A nanobody against a DUF2922 domain-containing protein from Bacillales

The site on this DUF2922 domain-containing protein poses a mixed chemical problem. A helix, a strand and their adjoining loops present hydrophobic side chains among small polar ones and exposed backbone, so a binder must cover greasy surface without leaving polar groups unpaired. All structures and binding effects here are computed predictions, not laboratory measurements.

Target: MAKTLELNFMTETGKVSRLAIDNPKEPIDQAVVKQSMEQIIASNAFHSPNGNYTAVESARVIERNVTDYEIV

Starting nanobody: QVKLQESGGGLVQPGESLTLSCAVSVRGYSINILGWYRQAPGKQREMVASILSNGLIVYLDSVKGRFTVSRDNTKNTVKLQMNSLKPEDTAIYYCNANVRKSYGYENYWGQGTQVTVSS

Folding the sequences together gives this model.
Amino acid sequence: MAKTLELNFMTETGKVSRLAIDNPKEPIDQAVVKQSMEQIIASNAFHSPNGNYTAVESARVIERNVTDYEIV
Amino acid sequence: QVKLQESGGGLVQPGESLTLSCAVSVRGYSINILGWYRQAPGKQREMVASILSNGLIVYLDSVKGRFTVSRDNTKNTVKLQMNSLKPEDTAIYYCNANVRKSYGYENYWGQGTQVTVSS
């Protein structure tokens, strides 16, 4: 199953903005994730409707599993 | 000493594909991020796809599964493969290089290439 790494950032307005990475390289190292998020912030290359990213807020890995039940 | 030249834009029909290419020349600096942005008339410029120096790739949610960014370090080229194009993808597409300077980072932009997806 494919996983998604969600990166959440504080922005200039104080609202949270998200970037998502599909199929992140595993194992996911928390320190590498934090370093990547800090690189994104320092670059000032990423913009949102709420302004530039200002701080790391959180990160999460999402794995969606679906079990289908046939109702006959 | 940073030069960016885009190519590959054009007029296409919905559902068709285009490949954008950017020739990147950076001398004396380390590249932090390479990527593509776009700007439609009346809208803010938005990130489409970016490659960080550690190889992490980030996409705009609306292009995931349709667009693929890649980098050829030997040719100093970054490409954007755009599949399943939609009218809402119509914009000027800009190549971006974010470079490490002695006291921070600086963004450089190409002149842009027009992508038009007719309805």

Numbering is sequential along each chain, and substitutions are always in the binder. Initially, CDR2 lies across the target's strand at L19 and I21 and its helix at S36, Q39 and I40. CDR3 covers the helix end around A42 and S43, while binder I33, M47 and S50 meet target F46. Each design is built on the running best, at first the starting sequence.

Design 1. Our model suggests that Y105M, in CDR3, has little effect on recognition. The tyrosine rests against target A42 and S43, whereas methionine reaches only A42, so the ring seems dispensable. The running best is unchanged.

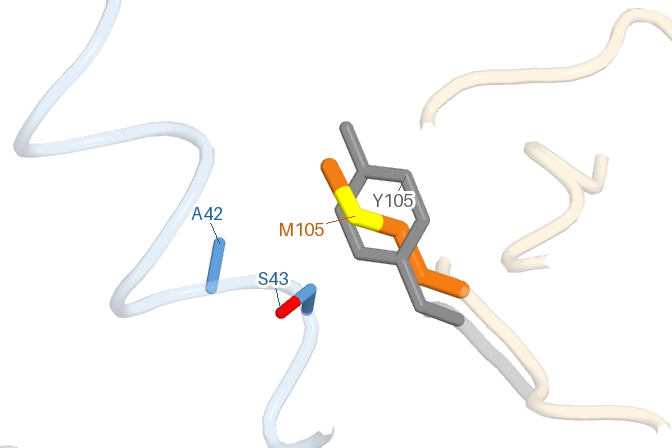
Y105M beside target A42 and S43, with the old side chain gray, the new one orange and target residues blue. Only one of the repeated predictions is pictured each time, with dashes for its possible hydrogen bonds; the text counts only contacts that most of the models share.

Design 2. On this prediction, L52D, S53R and Y105F together would weaken binding. The originals contact the target helix, with binder L52 against S36, Q39 and I40, and binder S53 hydrogen-bonded to Q39. The variant has no reliable placement and is dropped. Burying a carboxylate near target I40 could be costly, but that substitution is not isolated.

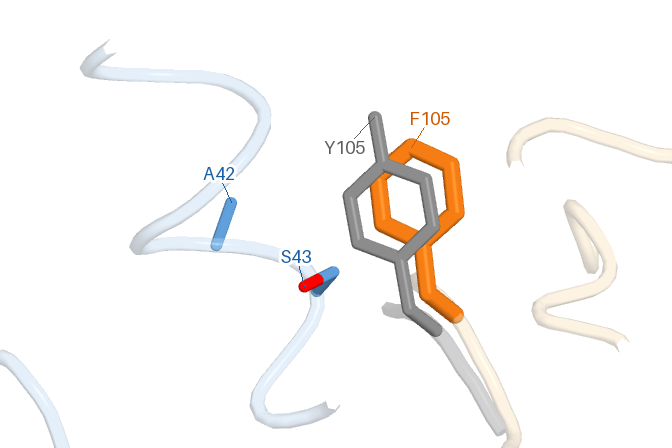
Y105F near target A42 and S43, overlaid on the earlier pose.

Design 3. If the binder takes on Y105H, its engagement will likely be preserved. Like methionine, histidine keeps the contact with target A42 and gives up S43, suggesting a permissive position. Tyrosine stays.

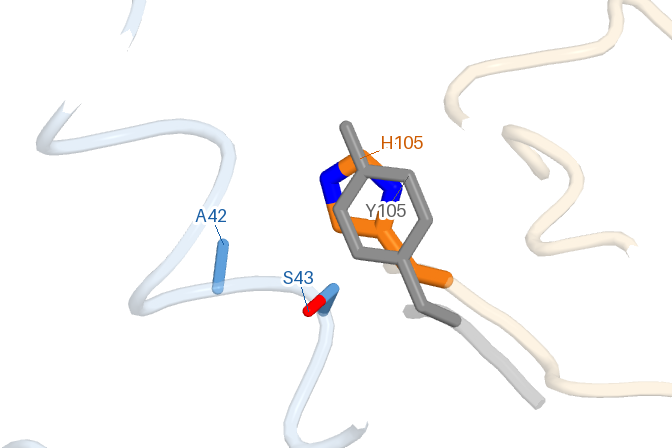
Y105H beside target A42 and S43.

Design 4. The predicted affinity of the L52I, L56T, Y105I variant comes out behind the running best. The leucines lie against the target helix and target I21, respectively, and the tyrosine against the helix end. All the replacements are β-branched and may fit these surfaces poorly, but the model cannot settle on a complex. None is kept.

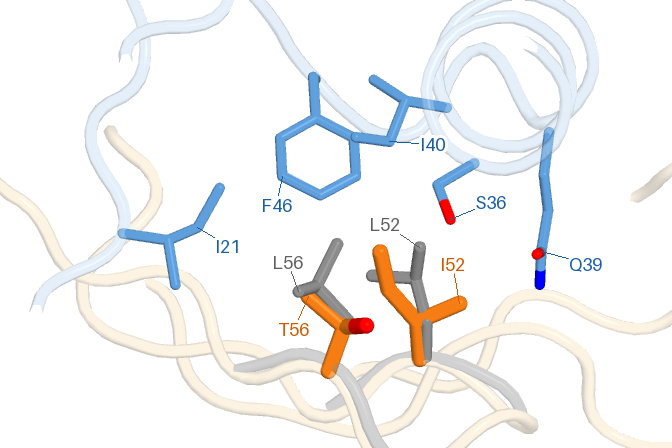
L52I and L56T near target I21, S36, Q39, I40 and F46, overlaid on the earlier pose.

Design 5. If N96L is introduced into CDR3, binding is expected to stay about the same. Either side chain only grazes target A45, so the added hydrophobicity probably has little to cover. Binder L52 also loses touch with target Q39. The running best stands.

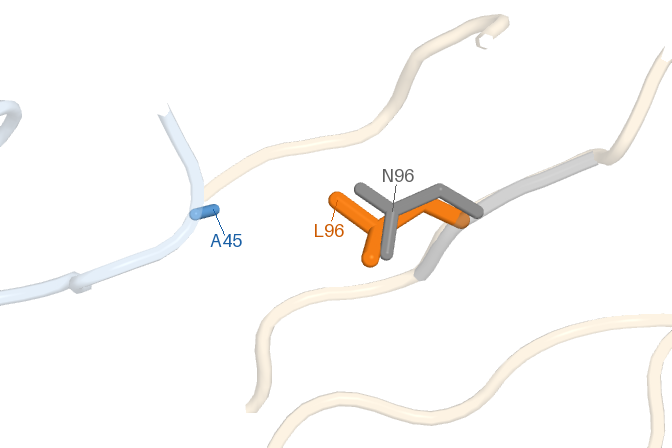
N96L near target A45.

Design 6. Our model suggests that combining L52Q, N98V and Y105F hinders recognition. Binder N98 hydrogen-bonds to the backbone of target S43, which a valine side chain cannot do, and glutamine puts an amide where leucine met target I40. Either could matter, but the variant's position is too uncertain to tell. It is set aside.

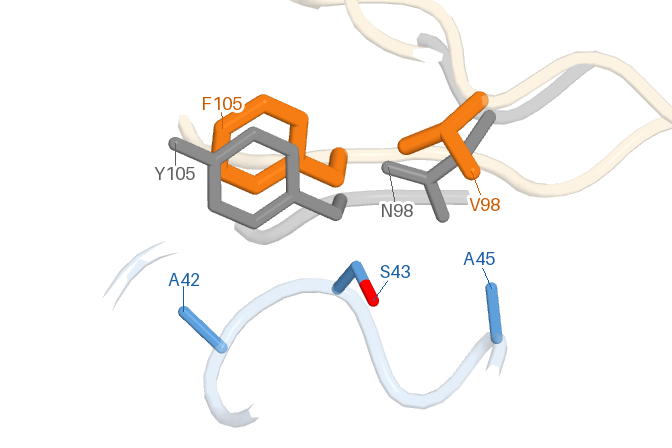
Y105F and N98V near target A42, S43 and A45, overlaid on the earlier pose.

Design 7. On this prediction, N32L, L52T and Y105F would make binding weaker. In CDR1, leucine cannot reproduce the side-chain hydrogen bond from N32 to target Q39, and threonine offers the helix less nonpolar surface than binder L52. Without a dependable complex, these remain conjectures, and the running best stays.

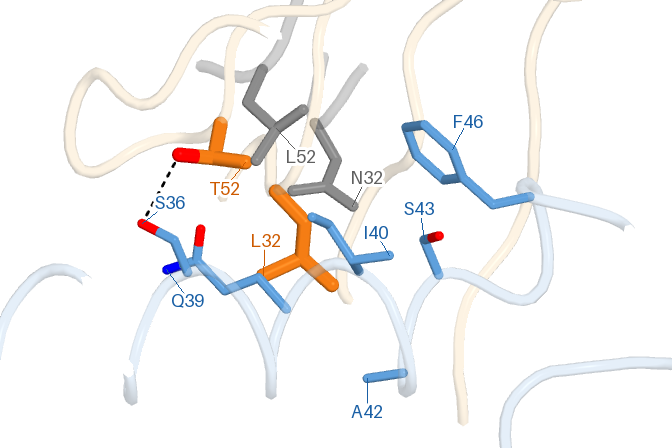
L52T and N32L near target S36, Q39, I40, A42, S43 and F46.

Design 8. If the binder takes on I57W, in CDR2, its engagement will likely be impaired. The isoleucine only brushes target I21, and the tryptophan variant finds no convincing pose. So slight an original contact does not explain the loss. Isoleucine is retained.

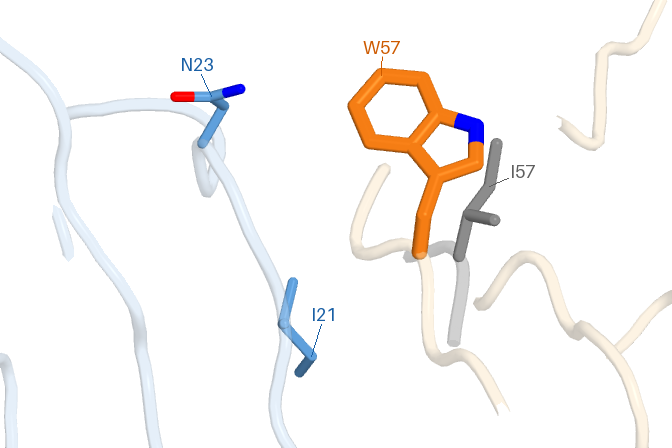
I57W near target I21 and N23.

Design 9. The predicted affinity of the L56W variant comes out far ahead. Leucine at this CDR2 position contacts only target I21. Tryptophan extends to target L5, P24, K25, V32, V33 and S36, and hydrogen-bonds to the K25 backbone. The indole appears to fill a largely hydrophobic pocket between strand, loop and helix while satisfying its own NH. That evidently outweighs the loss of some contacts from binder N32 and L52 to target Q39. This becomes the running best.

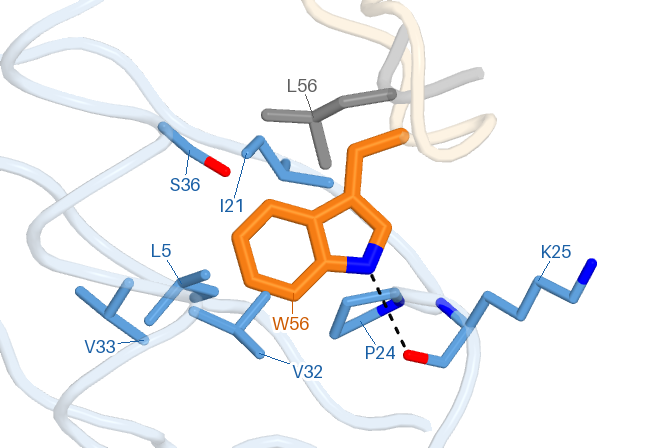
L56W among target L5, I21, P24, K25, V32, V33 and S36.

Design 10. If N32K, N54D and N98S are introduced, binding is expected to change little. Binder D54 keeps the hydrogen bond to target S36 and adds contact with V32, but K32 has no steady partner and S98 gives up the bond to the target S43 backbone. Binder S53 and Y105 pick up target Q39, so gains and losses may cancel. These substitutions are not kept.

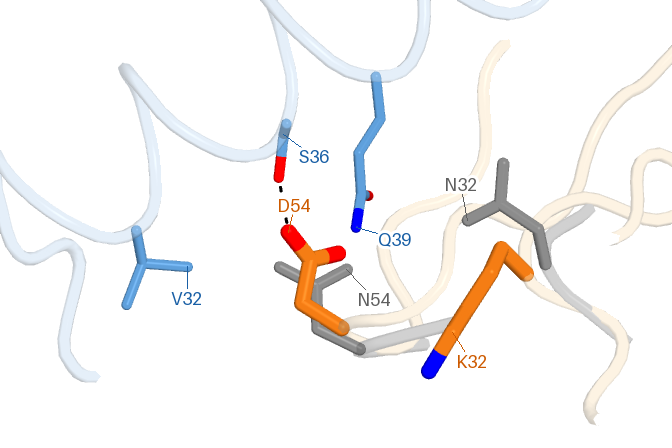
N54D and N32K near target V32, S36 and Q39.

Design 11. Our model suggests that N32P, I57Y and Y105M together enhance recognition. Proline settles against target Q39, which the asparagine now only skims. Tyrosine turns a marginal position into a contact with target D22, hydrogen-bonding to its backbone and to N23. Methionine covers target S43 as well as A42, though binder N98 loses its bond to S43. Y105M alone was neutral earlier, which points tentatively to the other two. All three are carried forward.

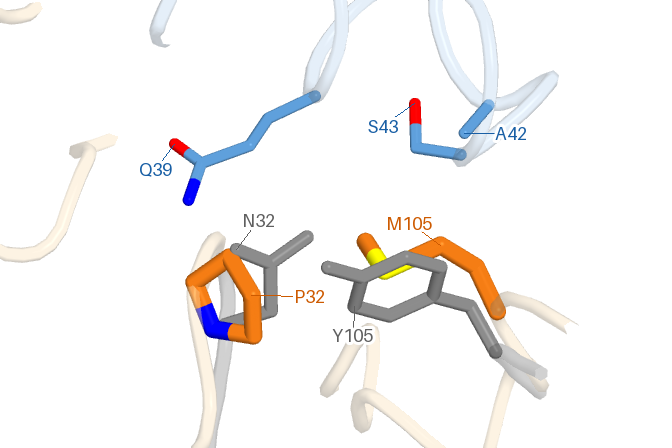
Y105M and N32P beside target Q39, A42 and S43.

Design 12. On this prediction, L52E, N98D and N107G would make binding much weaker. Binder L52 lies against target S36 and I40, N98 against S43, and N107 only just reaches S43. Acidic groups at these uncharged surfaces may pay for desolvation without finding partners, although no trustworthy pose emerges to show it. The running best is unchanged.

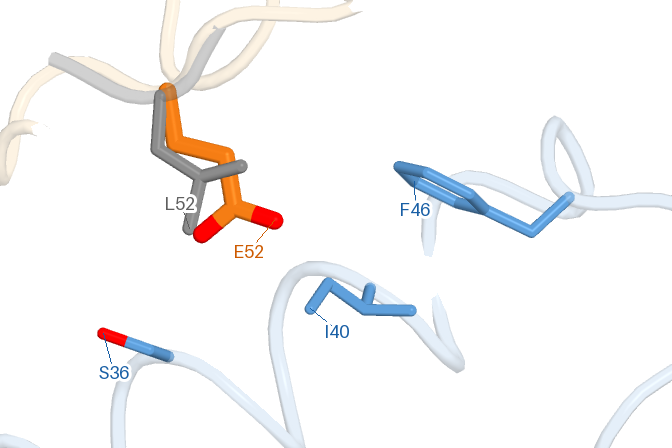
L52E near target S36, I40 and F46, overlaid on the earlier pose.

Design 13. If the binder takes on I33F, V58I and N107S, its engagement will likely be severely impaired. Yet phenylalanine adds target Q39 and S43 to I40 and F46, isoleucine adds target I21, and serine bonds to the target S43 backbone. Meanwhile, binder L52 leaves target I40 and binder Y57 loses its bond to the target D22 backbone. The extra bulk may displace CDR2, but the contacts hardly explain so large a loss. The set is discarded.

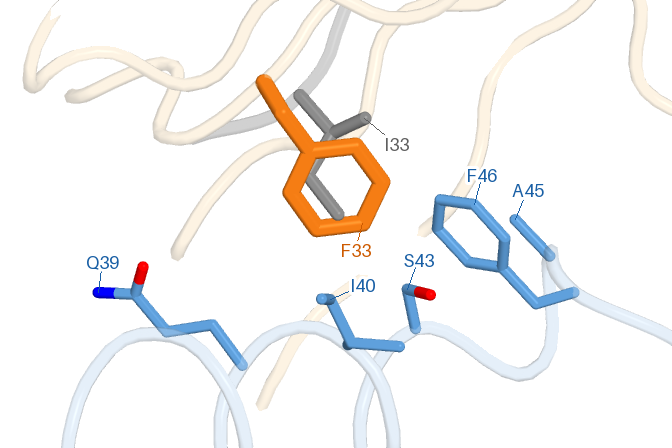
I33F among target Q39, I40, S43, A45 and F46.

Design 14. The predicted affinity of the P32Y, S50L, N98M variant comes out far behind. Tyrosine still meets target Q39, leucine still meets F46, and methionine spreads from S43 to Q39 and A42. However, binder Y37 and Y57 lose their bonds to the backbone of target A45 and D22, and binder V58 shifts from target F46 to I21. Larger side chains may be unseating the interface, and none is kept.

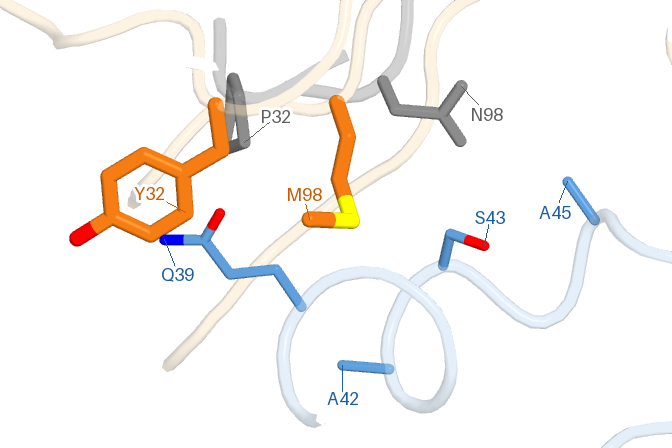
N98M and P32Y near target Q39, A42, S43 and A45.

Design 15. If G28D, Y59I and N98H are introduced, binding is expected to improve. Binder positions 28 and 59 make no lasting target contact before or after, while histidine extends position 98 from target S43 to A45. Binder M105 also gains target Q39, and binder Y57 loses its bond to the target D22 backbone, apparently an affordable loss. Histidine is the plausible contributor, though indirect effects remain possible. This is the new running best.

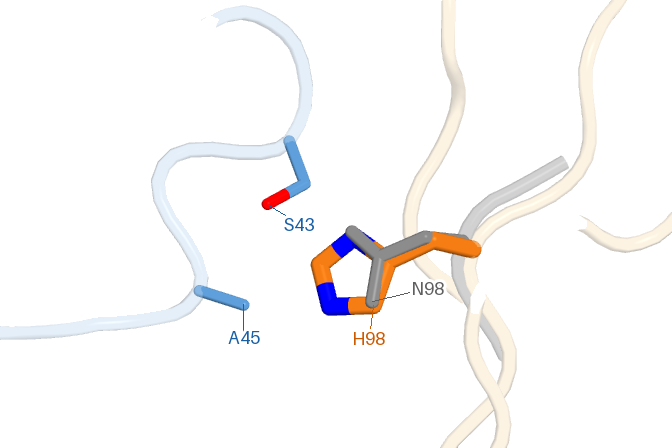
N98H beside target S43 and A45.

Design 16. Our model suggests that Y57H leaves recognition essentially unaffected. By now the tyrosine only skims target I21, D22 and N23, and histidine likewise skims I21 and D22. Binder L52 regains target S36, while binder Y37 loses its bond to target A45. Tyrosine stays.

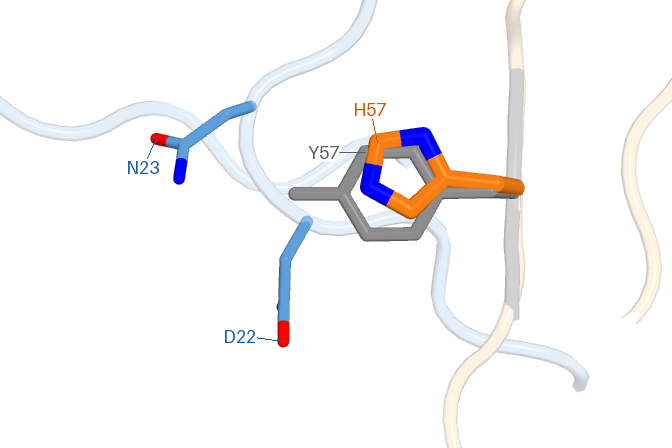
Y57H near target D22 and N23.

The best overall is design 15, predicted to bind far better than the start, with a confidently modelled interface. It carries G28D, N32P, L56W, I57Y, Y59I, N98H and Y105M.

Final nanobody: QVKLQESGGGLVQPGESLTLSCAVSVRDYSIPILGWYRQAPGKQREMVASILSNGWYVILDSVKGRFTVSRDNTKNTVKLQMNSLKPEDTAIYYCNAHVRKSYGMENYWGQGTQVTVSS

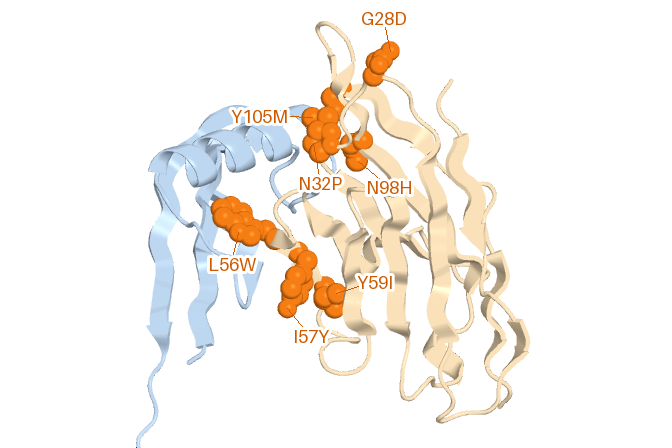
The final complex, with the target pale blue, the binder pale orange and side chains that differ from the start as orange spheres.

Above all, the predictions favor tryptophan at binder position 56, filling the pocket around target I21, P24 and V32 and bonding to the K25 backbone. Around target F46, they favor the existing M47, S50 and V58. Binder N54 and framework Y37 supply hydrogen bonds to target S36 and A45, and framework K64 forms a salt bridge with target D22. Along the target helix, binder P32 and H98 fit well, though neither is tested alone, and position 105 accepts tyrosine, methionine or histidine.

The predictions also favor keeping binder L52 against target I40, since every design replacing it fares worse, albeit always alongside other substitutions. They argue against tryptophan at binder position 57, where tyrosine or histidine is tolerated, and more tentatively against extra bulk at 33 and 50, where broader contact does not bring better predicted binding.